# Mutating a nanobody against an acyl carrier protein

The target was an acyl carrier protein from Mycoplasmatota.

Target sequence: MKNFYNYNMNKSVKEIVLNELKKYTKKSFGENTLLAELNIDSLDLAEIIIEAEEKFGIEIADEELMKVKTINDIILLIEKSKN

Starting nanobody, numbered sequentially along the chain: EVQLVESGGGLVQAGGSLRLSCAASGFISSNYKMTWYRQAPGKEREWVAAIKSDGRTNYADSVKGRFTISRDNSKNTVYLQMNSLKPEDTAVYYCNVRVQVGFLGLEDYWGQGTQVTVSS

Predicted complex (target, then binder):
């Protein structure tokens, strides 16, 4: 039996989020980039979050989502919610 | 409440063209996305193309360069122009509109679908 947990997913939360963001922007970005700089609006953010909730089996509270400004904010929030 | 009506499906030979229409009625908020999906028999529903209220478009790799999504600003109608059709494009094509509701809430509305059949 594999001791497989997060390592058997083949990708980190960071890698998954950054890869998904390519669907929403062609601009160059890193984890400290503001979502507003990428022209990612609230509908885009809602879609990103819903997909992340489904993929990671989590629920993210609205009050935490209101604080999201950068790509790293999304990554950290997903990682926090997995625990 | 939003209602969607698809039209424009039919039988066409490979290499041909069809233009699908999706007419929306009812209230649609100012922030929305209209999307075409398709589903072939025995397969999962597949995302095809989308257009947002701000005019941004996106396409699945399998249709890039062949399909064009557009919107008539004078009507609540979105079109899918399908050129260079292949037998593998055969499917029921569904129109979806996704609207934002409240903070980060989403509602989806679906049409009934229109059949596209591409003969070899």
């Amino acid at each position: 039996m594999k001791n497989f947990y997060n390592y058997n997913m083949n990708k980190s939360v960071k890698e998954i989020v950054l890869n998904e963001l390519k669907k929403y922007t062609k601009k160059s970005f890193g984890e400290n980039t503001l979502l507003a700089e990428l022209n990612i609006d609230s509908l885009d953010l809602a879609e990103i979050i819903i997909e992340a909730e489904e993929k990671f089996g989590i629920e993210i509270a609205d009050e935490e989502l209101m604080k999201v400004k950068t790509i790293n904010d999304i990554i950290l929030l997903i990682e926090k919610s997995k625990n | 409440e939003v209602q969607l009506v698809e039209s424009g499906g039919g039988l066409v030979q490979a290499g041909g063209s069809l233009r699908l229409s999706c007419a929306a009625s009812g209230f649609i908020s100012s922030n929305y996305k209209m999307t075409w999906y398709r589903q072939a028999p025995g397969k999962e529903r597949e995302w095809v193309a989308a257009i947002k209220s701000d005019g941004r478009t996106n396409y699945a790799d399998s249709v890039k360069g062949r399909f064009t999504i557009s919107r008539d600003n004078s009507k609540n109608t979105v079109y899918l122009q399908m050129n260079s059709l292949k037998p593998e494009d055969t499917a029921v094509y569904y129109c979806n509109v996704r609207v934002q509701v409240g903070f980060l809430g989403l509602e989806d509305y679906w049409g009934q679908g229109t059949q596209v059949t591409v003969s070899s």

Nothing was measured in the laboratory: every structure and every effect on binding is a model's prediction.

## Step 1: leucine in place of Tyr32, glutamate in place of Arg98

In the starting design, the first parent, Tyr32 of the binder's CDR1 loop grazed the target's Leu43. Arg98 in CDR3 lay against the target's Glu47 and formed a salt bridge with it. With both mutations, predicted binding was lower.

The variant could not be placed reliably on the target. Glutamate at 98 would set one negative charge beside another, a plausible cause, although the leucine may have contributed.

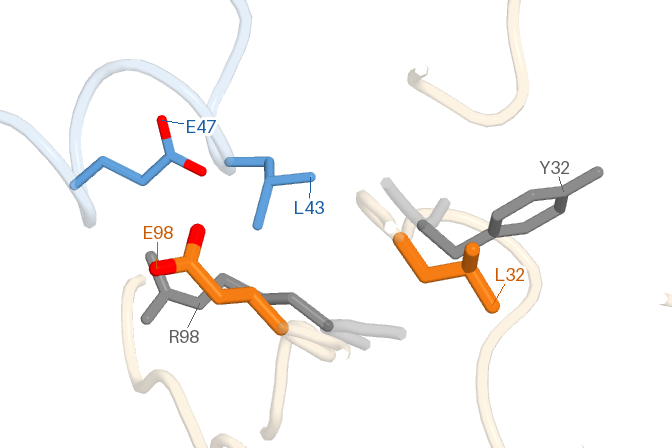
Glutamate in place of Arg98 and leucine in place of Tyr32 near the target's Leu43 and Glu47, with old side chains gray, new ones orange and target residues blue. These views use one predicted model apiece and draw its polar contacts as dashes; the description keeps to bonds found in a majority of the models.

## Step 2: asparagine in place of Lys33, tryptophan in place of Asn58

The binder's Lys33 (CDR1) rested on the target's Leu43 and paired with its Glu47, while Asn58 (CDR2) only brushed the target's Lys23. The computed outcome for engagement was a loss.

No dependable complex emerged. Asparagine lacks lysine's reach and charge, so it probably served Glu47 less well, but the bulky tryptophan could also have interfered.

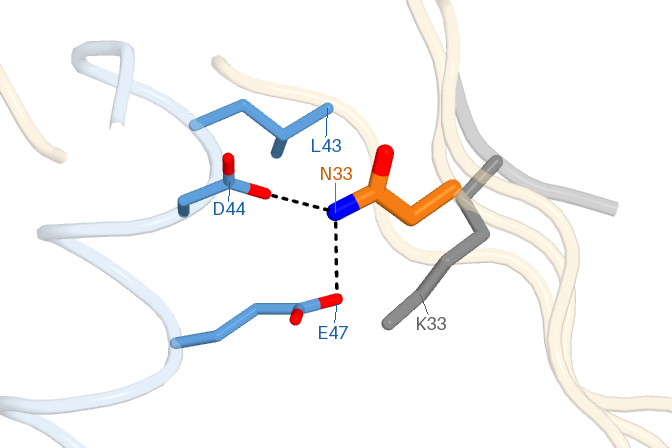
Asparagine in place of Lys33, with the target's Leu43, Asp44 and Glu47.

## Step 3: arginine in place of Lys33, lysine in place of Arg98

Both of these binder residues formed salt bridges with the target's Glu47. Against the parent, exchanging them was predicted to leave binding about unchanged, and the parent was retained.

Arg33 paired with the target's Asp44 as well as Glu47 and touched Tyr24. Lys98 still lay against Glu47 but without a salt bridge, and the binder's Arg56 lost its pairing with the target's Asp41. Gains and losses may have cancelled.

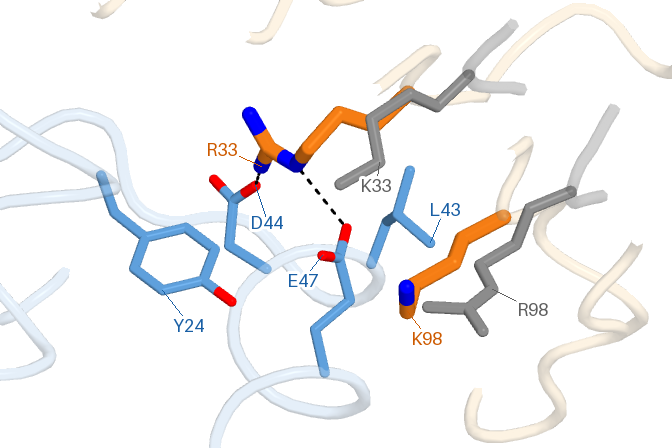
Arginine in place of Lys33 and lysine in place of Arg98, with the target's Tyr24, Leu43, Asp44 and Glu47.

## Step 4: isoleucine in place of Arg56, asparagine in place of Arg98

The binder's Arg56 (CDR2) hydrogen-bonded to the backbone of the target's Asn39 and made salt bridges with its Asp41 and Asp44. Arg98 paired with the target's Glu47. Modelled binding fell.

The binder's position became uncertain. Removing both positive charges from an acidic surface may have cost too much, with neither replacement compensating.

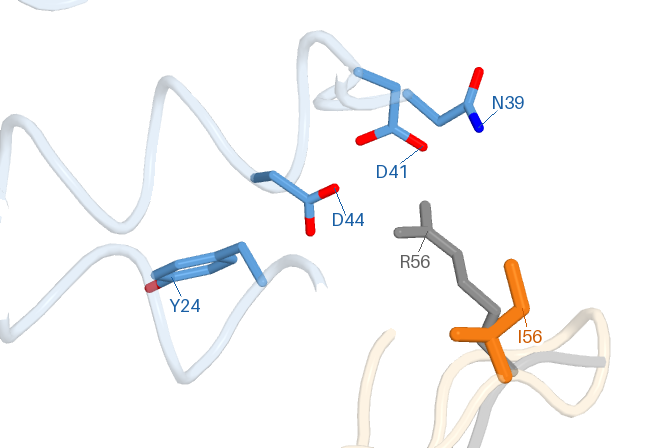
Isoleucine in place of Arg56, with the target's Tyr24, Asn39, Asp41 and Asp44.

## Step 5: arginine in place of Asn31, glutamine in place of Arg98

The binder's Asn31 (CDR1) sat against the target's Leu43, and Arg98 against its Glu47. The predicted result was a large loss of engagement.

The model found no convincing arrangement. Net charge was unchanged, which suggests that a positive group at 31 could not stand in for one at 98, or that arginine fitted poorly beside the target's Leu43.

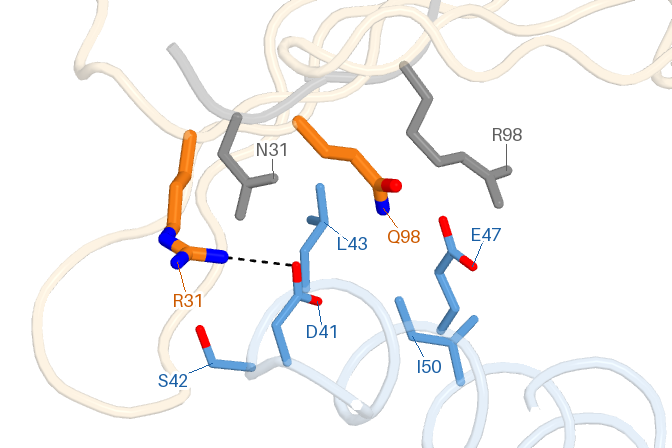
Arginine in place of Asn31 and glutamine in place of Arg98, with the target's Asp41, Ser42, Leu43, Glu47 and Ile50.

## Step 6: valine in place of Asn31, valine in place of Phe103

The binder's Asn31 touched the target's Leu43, while Phe103 (CDR3) lay across the target's Asp62, Leu65 and Met66. The variant was predicted to be a poorer binder than the parent.

It had no trustworthy placement. Valine branches close to the backbone and might have suited either loop poorly, but no contacts were available to explain the loss.

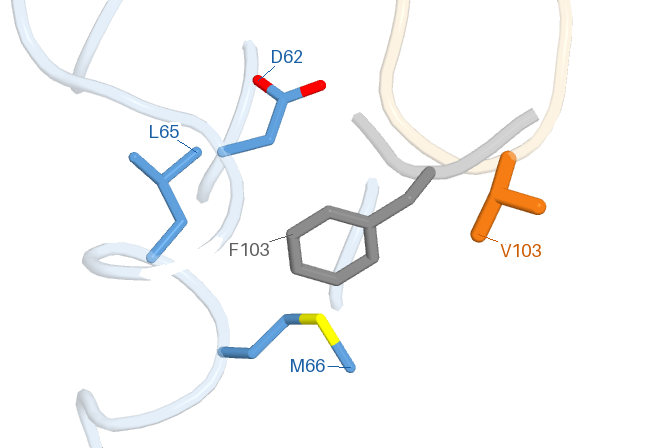
Valine in place of Phe103, with the target's Asp62, Leu65 and Met66.

## Step 7: aspartate in place of Tyr32, methionine in place of Lys33

The binder's Tyr32 skimmed the target's Leu43; Lys33 leaned on that leucine and paired with the target's Glu47. Computed binding went down.

The complex was again unresolved. Methionine keeps much of lysine's length without its charge, and aspartate adds a negative one, so CDR1 probably became less attractive to the acidic target.

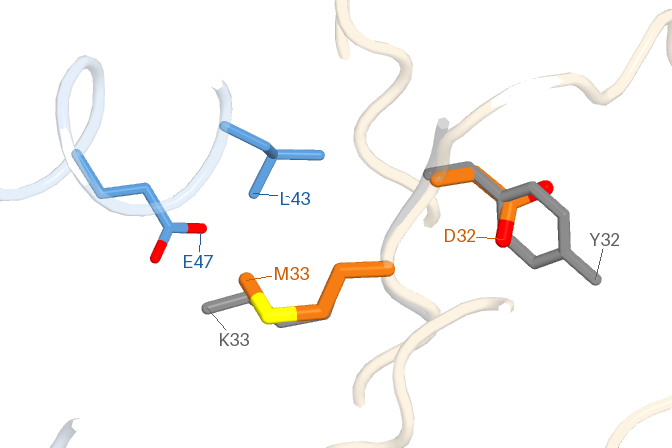
Methionine in place of Lys33 and aspartate in place of Tyr32, laid onto the parent's pose, with the target's Leu43 and Glu47.

## Step 8: arginine in place of Tyr32, serine in place of Arg56

The binder's Tyr32 had little contact with the target, whereas Arg56 engaged the target's Asn39, Asp41 and Asp44. The expected effect on engagement was a loss.

No reliable binding geometry was found. Serine was probably too small to replace arginine's contacts, and a charge at the peripheral position 32 apparently did not compensate.

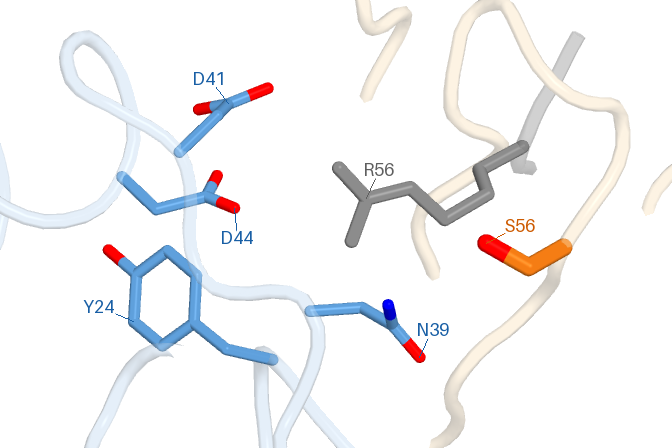
Serine in place of Arg56, with the target's Tyr24, Asn39, Asp41 and Asp44.

## Step 9: tyrosine in place of Arg56, proline in place of Phe103

The binder's Arg56 bound the target's Asn39 backbone, Asp41 and Asp44, and Phe103 covered the target's Asp62, Leu65 and Met66. Together the mutations were predicted to make a far better binder, which became the parent.

Tyr56 lay against Asn39, and Pro103 touched only Asp62. Other binder residues gained contacts: Lys33 paired with the target's Asp44, Lys52 hydrogen-bonded to its Asn39 backbone, and Arg98 met its Leu43. The aromatic ring may have supplied a broad contact surface while proline stiffened CDR3, but their contributions could not be separated.

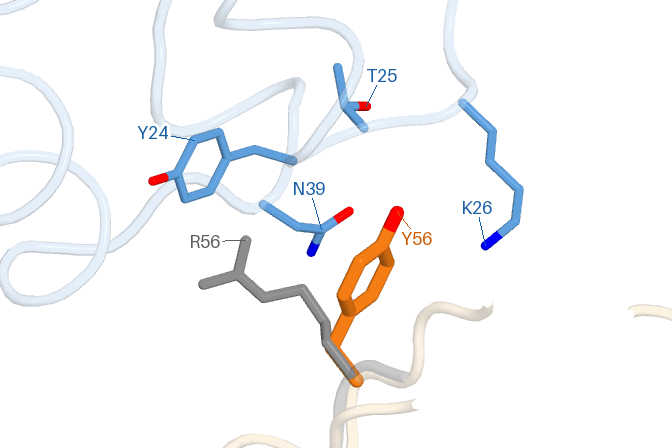
Tyrosine in place of Arg56, with the old binder laid onto the new pose and the target's Tyr24, Thr25, Lys26 and Asn39.

## Step 10: aspartate in place of Tyr56, valine in place of Leu104

The binder's Tyr56 rested on the target's Asn39, and Leu104 (CDR3) nestled among the target's Ala46, Ile49 and Leu65. Predicted binding was lower.

The binder shifted. Asp56 paired with the target's Lys26 and Val104 touched its Asp62 and Leu65, but the binder's Lys33 and Arg98 both left the target's Leu43. The new salt bridge apparently did not repay the lost nonpolar contact.

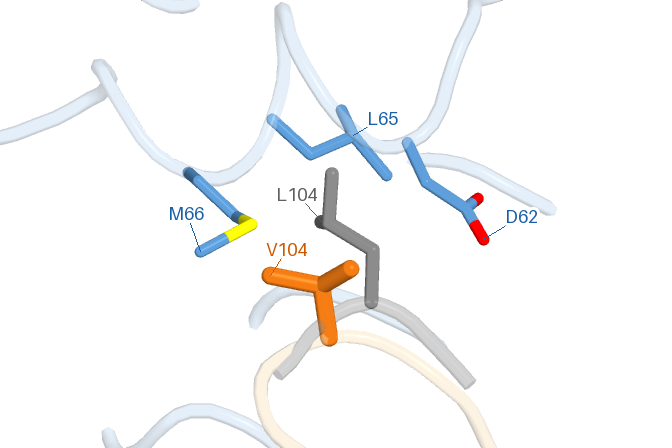
Valine in place of Leu104, with the old binder laid onto the new pose and the target's Asp62, Leu65 and Met66.

## Step 11: valine in place of Arg98, phenylalanine in place of Leu106

The binder's Arg98 touched the target's Leu43 and paired with its Glu47. Leu106 (CDR3) lay along the target's Leu43, Ala46, Glu47 and Ile50. The modelled outcome was a large loss.

In a displaced pose, Val98 met Ile50, and Phe106 reached the target's Ser42, Leu43, Ala46, Asp62 and Met66. Binder framework residues gained hydrogen bonds, but CDR2 let go of the target's Asn39. Losing the charge, adding a wider side chain, or both, likely upset the fit.

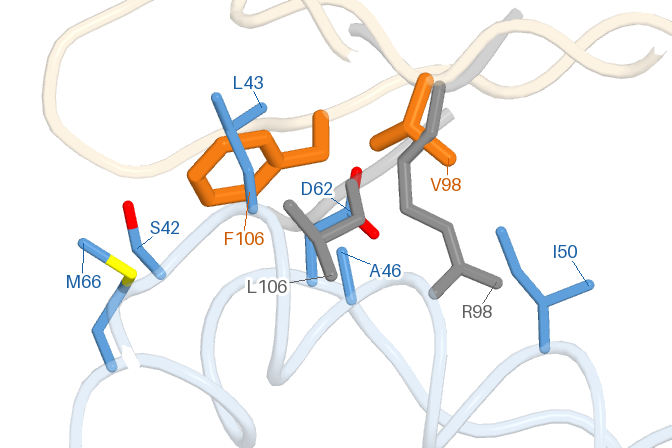
Phenylalanine in place of Leu106 and valine in place of Arg98, with the old binder laid onto the new pose and the target's Ser42, Leu43, Ala46, Ile50, Asp62 and Met66.

## Step 12: threonine in place of Lys52, phenylalanine in place of Tyr56

The binder's Lys52 (CDR2) hydrogen-bonded to the target's Asn39 backbone, touched its Asp41 and paired with its Asp44. Tyr56 also contacted Asn39. The variant was predicted to bind about as well as the parent, which stayed.

Phe56 kept the Asn39 contact, while Thr52 only grazed Asp41. This suggested that the ring at 56 mattered more than its hydroxyl, and that the charge at 52 was dispensable here.

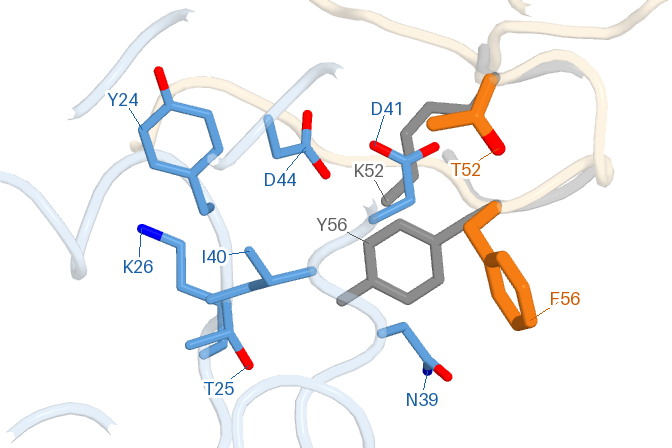
Threonine in place of Lys52 and phenylalanine in place of Tyr56, with target residues including Tyr24, Asn39, Asp41 and Asp44.

## Step 13: arginine in place of Lys33, glutamine in place of Asn58

The binder's Lys33 lay on the target's Leu43 and paired with its Asp44 and Glu47. Asn58 now hydrogen-bonded to the backbone of the target's Lys23. Computed binding was higher, and this variant became the parent.

Arg33 kept lysine's partners, while Gln58 gave up the hydrogen bond and just brushed the target's Tyr24. Arginine's broad charged group may span neighbouring carboxylates better. The contacts did not clearly explain the gain, however, and Arg33 had brought no net benefit alongside Lys98 in step 3.

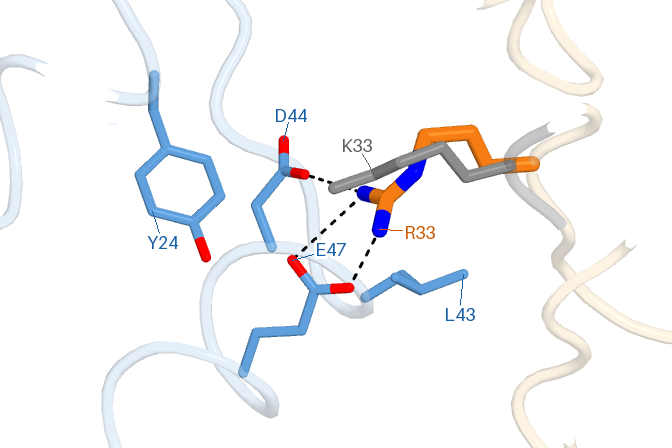
Arginine in place of Lys33, with the target's Tyr24, Leu43, Asp44 and Glu47.

## Step 14: serine in place of Lys52, lysine in place of Leu106

The binder's Lys52 engaged the target's Asn39 and Asp44, and Leu106 covered the target's Leu43, Ala46, Glu47 and Ile50. Predicted engagement suffered a large loss.

The model could not settle on a complex. Since threonine had been tolerated at 52, the likelier cause was the charge at 106, on a mostly nonpolar patch, though neither mutation was tested alone.

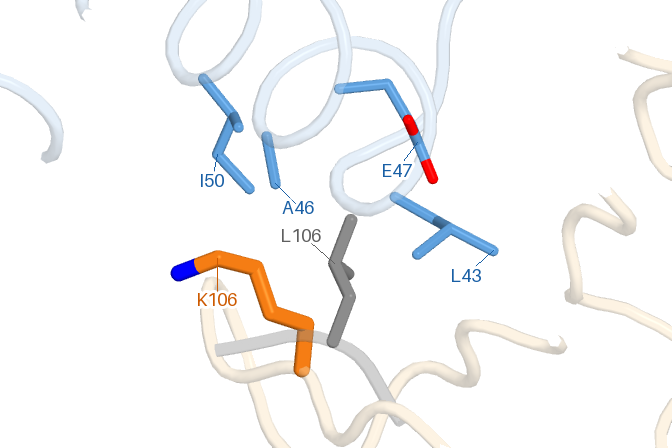
Lysine in place of Leu106, with the target's Leu43, Ala46, Glu47 and Ile50.

## Step 15: glutamate in place of Arg33, phenylalanine in place of Leu104

The binder's Arg33 paired with the target's Asp44 and Glu47, and Leu104 fitted against the target's Ala46, Ile49 and Leu65. The mutations were predicted to leave a far poorer binder.

No credible pose remained. Glutamate would be repelled by the acids that had attracted arginine, and phenylalanine may have been too large for leucine's site.

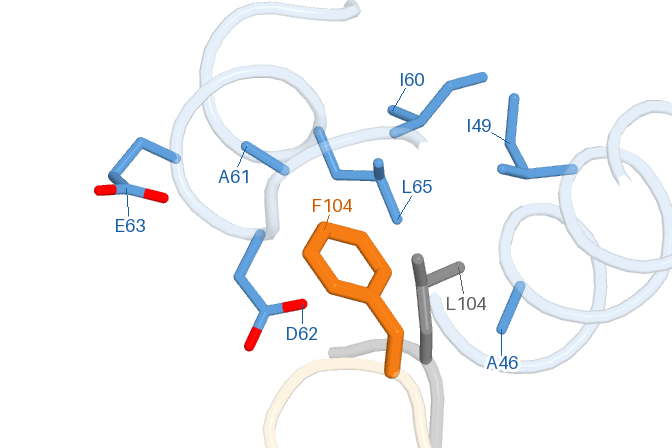
Phenylalanine in place of Leu104, laid onto the parent's pose, with target residues including Ala46, Ile49, Ile60 and Leu65.

## Step 16: asparagine in place of Tyr56, asparagine in place of Leu104

The binder's Tyr56 contacted the target's Asn39, and Leu104 its Ala46, Ile49 and Leu65. Modelled binding was much lower.

Asn56 made no lasting contact. Asn104 hydrogen-bonded to the target's Glu53 and still touched Leu65, but left Ala46 and Ile49, while the binder's Leu106 lost the target's Leu43. The polar contact was probably poor compensation for the ring and the buried leucine.

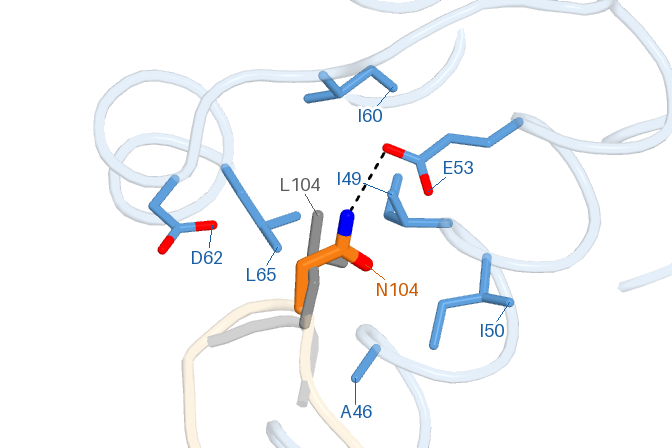
Asparagine in place of Leu104, with target residues including Ala46, Ile49, Glu53 and Leu65.

## Step 17: glutamine in place of Lys52, glycine in place of Arg98

The binder's Lys52 bound the target's Asn39 backbone and Asp44, while Arg98 lay on the target's Leu43 and paired with its Glu47. The computed outcome was a large loss of engagement.

The variant's placement was unreliable. Glycine removed the whole side chain at 98 and may have loosened CDR3. Given step 12, this seemed more damaging than neutralizing position 52, although the losses could have compounded.

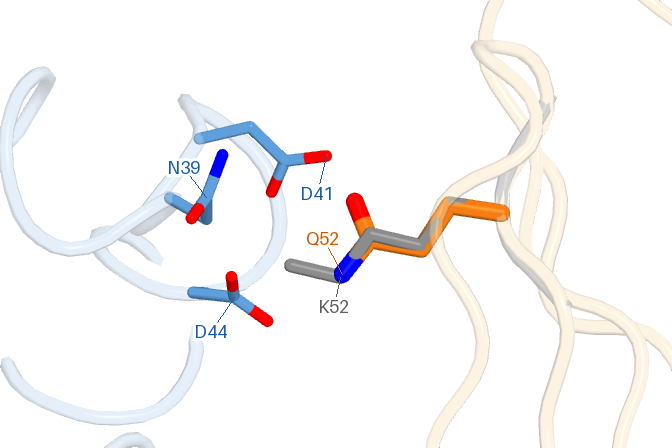
Glutamine in place of Lys52, laid onto the parent's pose, with the target's Asn39, Asp41 and Asp44.

## Step 18: asparagine in place of Arg33, tyrosine in place of Leu104

The binder's Arg33 met the target's Leu43, Asp44 and Glu47, and Leu104 its Ala46, Ile49 and Leu65. The variant was predicted to bind far more poorly than the parent.

The pose moved. Asn33 offered Asp44 and Glu47 hydrogen bonds instead of salt bridges, and Tyr104 lay on the target's Asp62, Leu65 and Met66, away from Ala46 and Ile49. Weaker electrostatic attraction and an oversized ring may both have contributed.

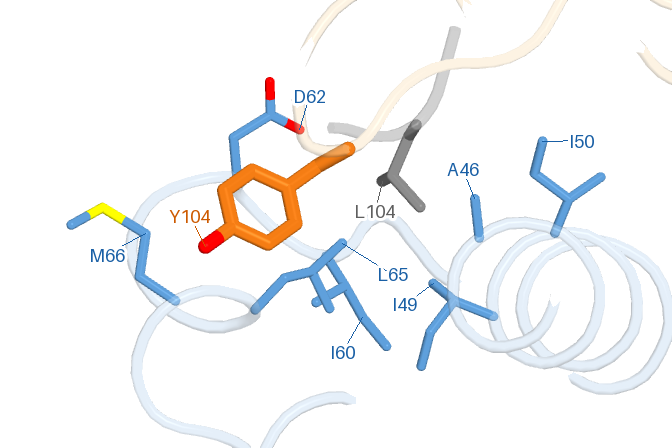
Tyrosine in place of Leu104, with target residues including Ala46, Ile49, Asp62, Leu65 and Met66.

## The final design and what the target wants

The best design came from step 13. It carried arginine in place of Lys33, tyrosine in place of Arg56, glutamine in place of Asn58 and proline in place of Phe103. It was predicted to bind far better than the start, with a confidently modelled interface.

Final sequence: EVQLVESGGGLVQAGGSLRLSCAASGFISSNYRMTWYRQAPGKEREWVAAIKSDGYTQYADSVKGRFTISRDNSKNTVYLQMNSLKPEDTAVYYCNVRVQVGPLGLEDYWGQGTQVTVSS

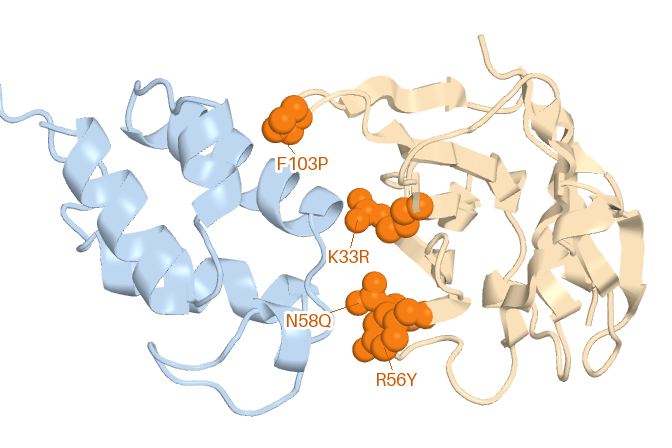
The whole final complex, with the target pale blue, the binder pale orange and the side chains that differ from the start as orange spheres.

Because mutations always came in pairs, preferences at single positions remain inferences. The predictions favored long, positive side chains at binder positions 33 and 98, ideally arginines, which lay on the target's Leu43 while reaching its acids: Asp44 and Glu47 from 33, and Glu47 from 98. They also favored leucines at binder positions 104 and 106, covering the nonpolar surface formed by the target's Leu43, Ala46, Ile49, Ile50 and Leu65.

Around this core, the model preferred an aromatic ring at binder position 56, against the target's Asn39, together with proline at 103 beside its Asp62. The binder's Asn31 and Gln100 hydrogen-bonded to the target's Ser42, although Gln100 was never varied. The binder's Lys52 paired with the target's Asp44 but appeared replaceable by threonine.

The predictions argued against neutral or acidic residues at binder positions 33 and 98, against small polar residues at 56, and against making 104 smaller or either leucine aromatic, polar or charged. New polar contacts did not rescue variants that gave up this core.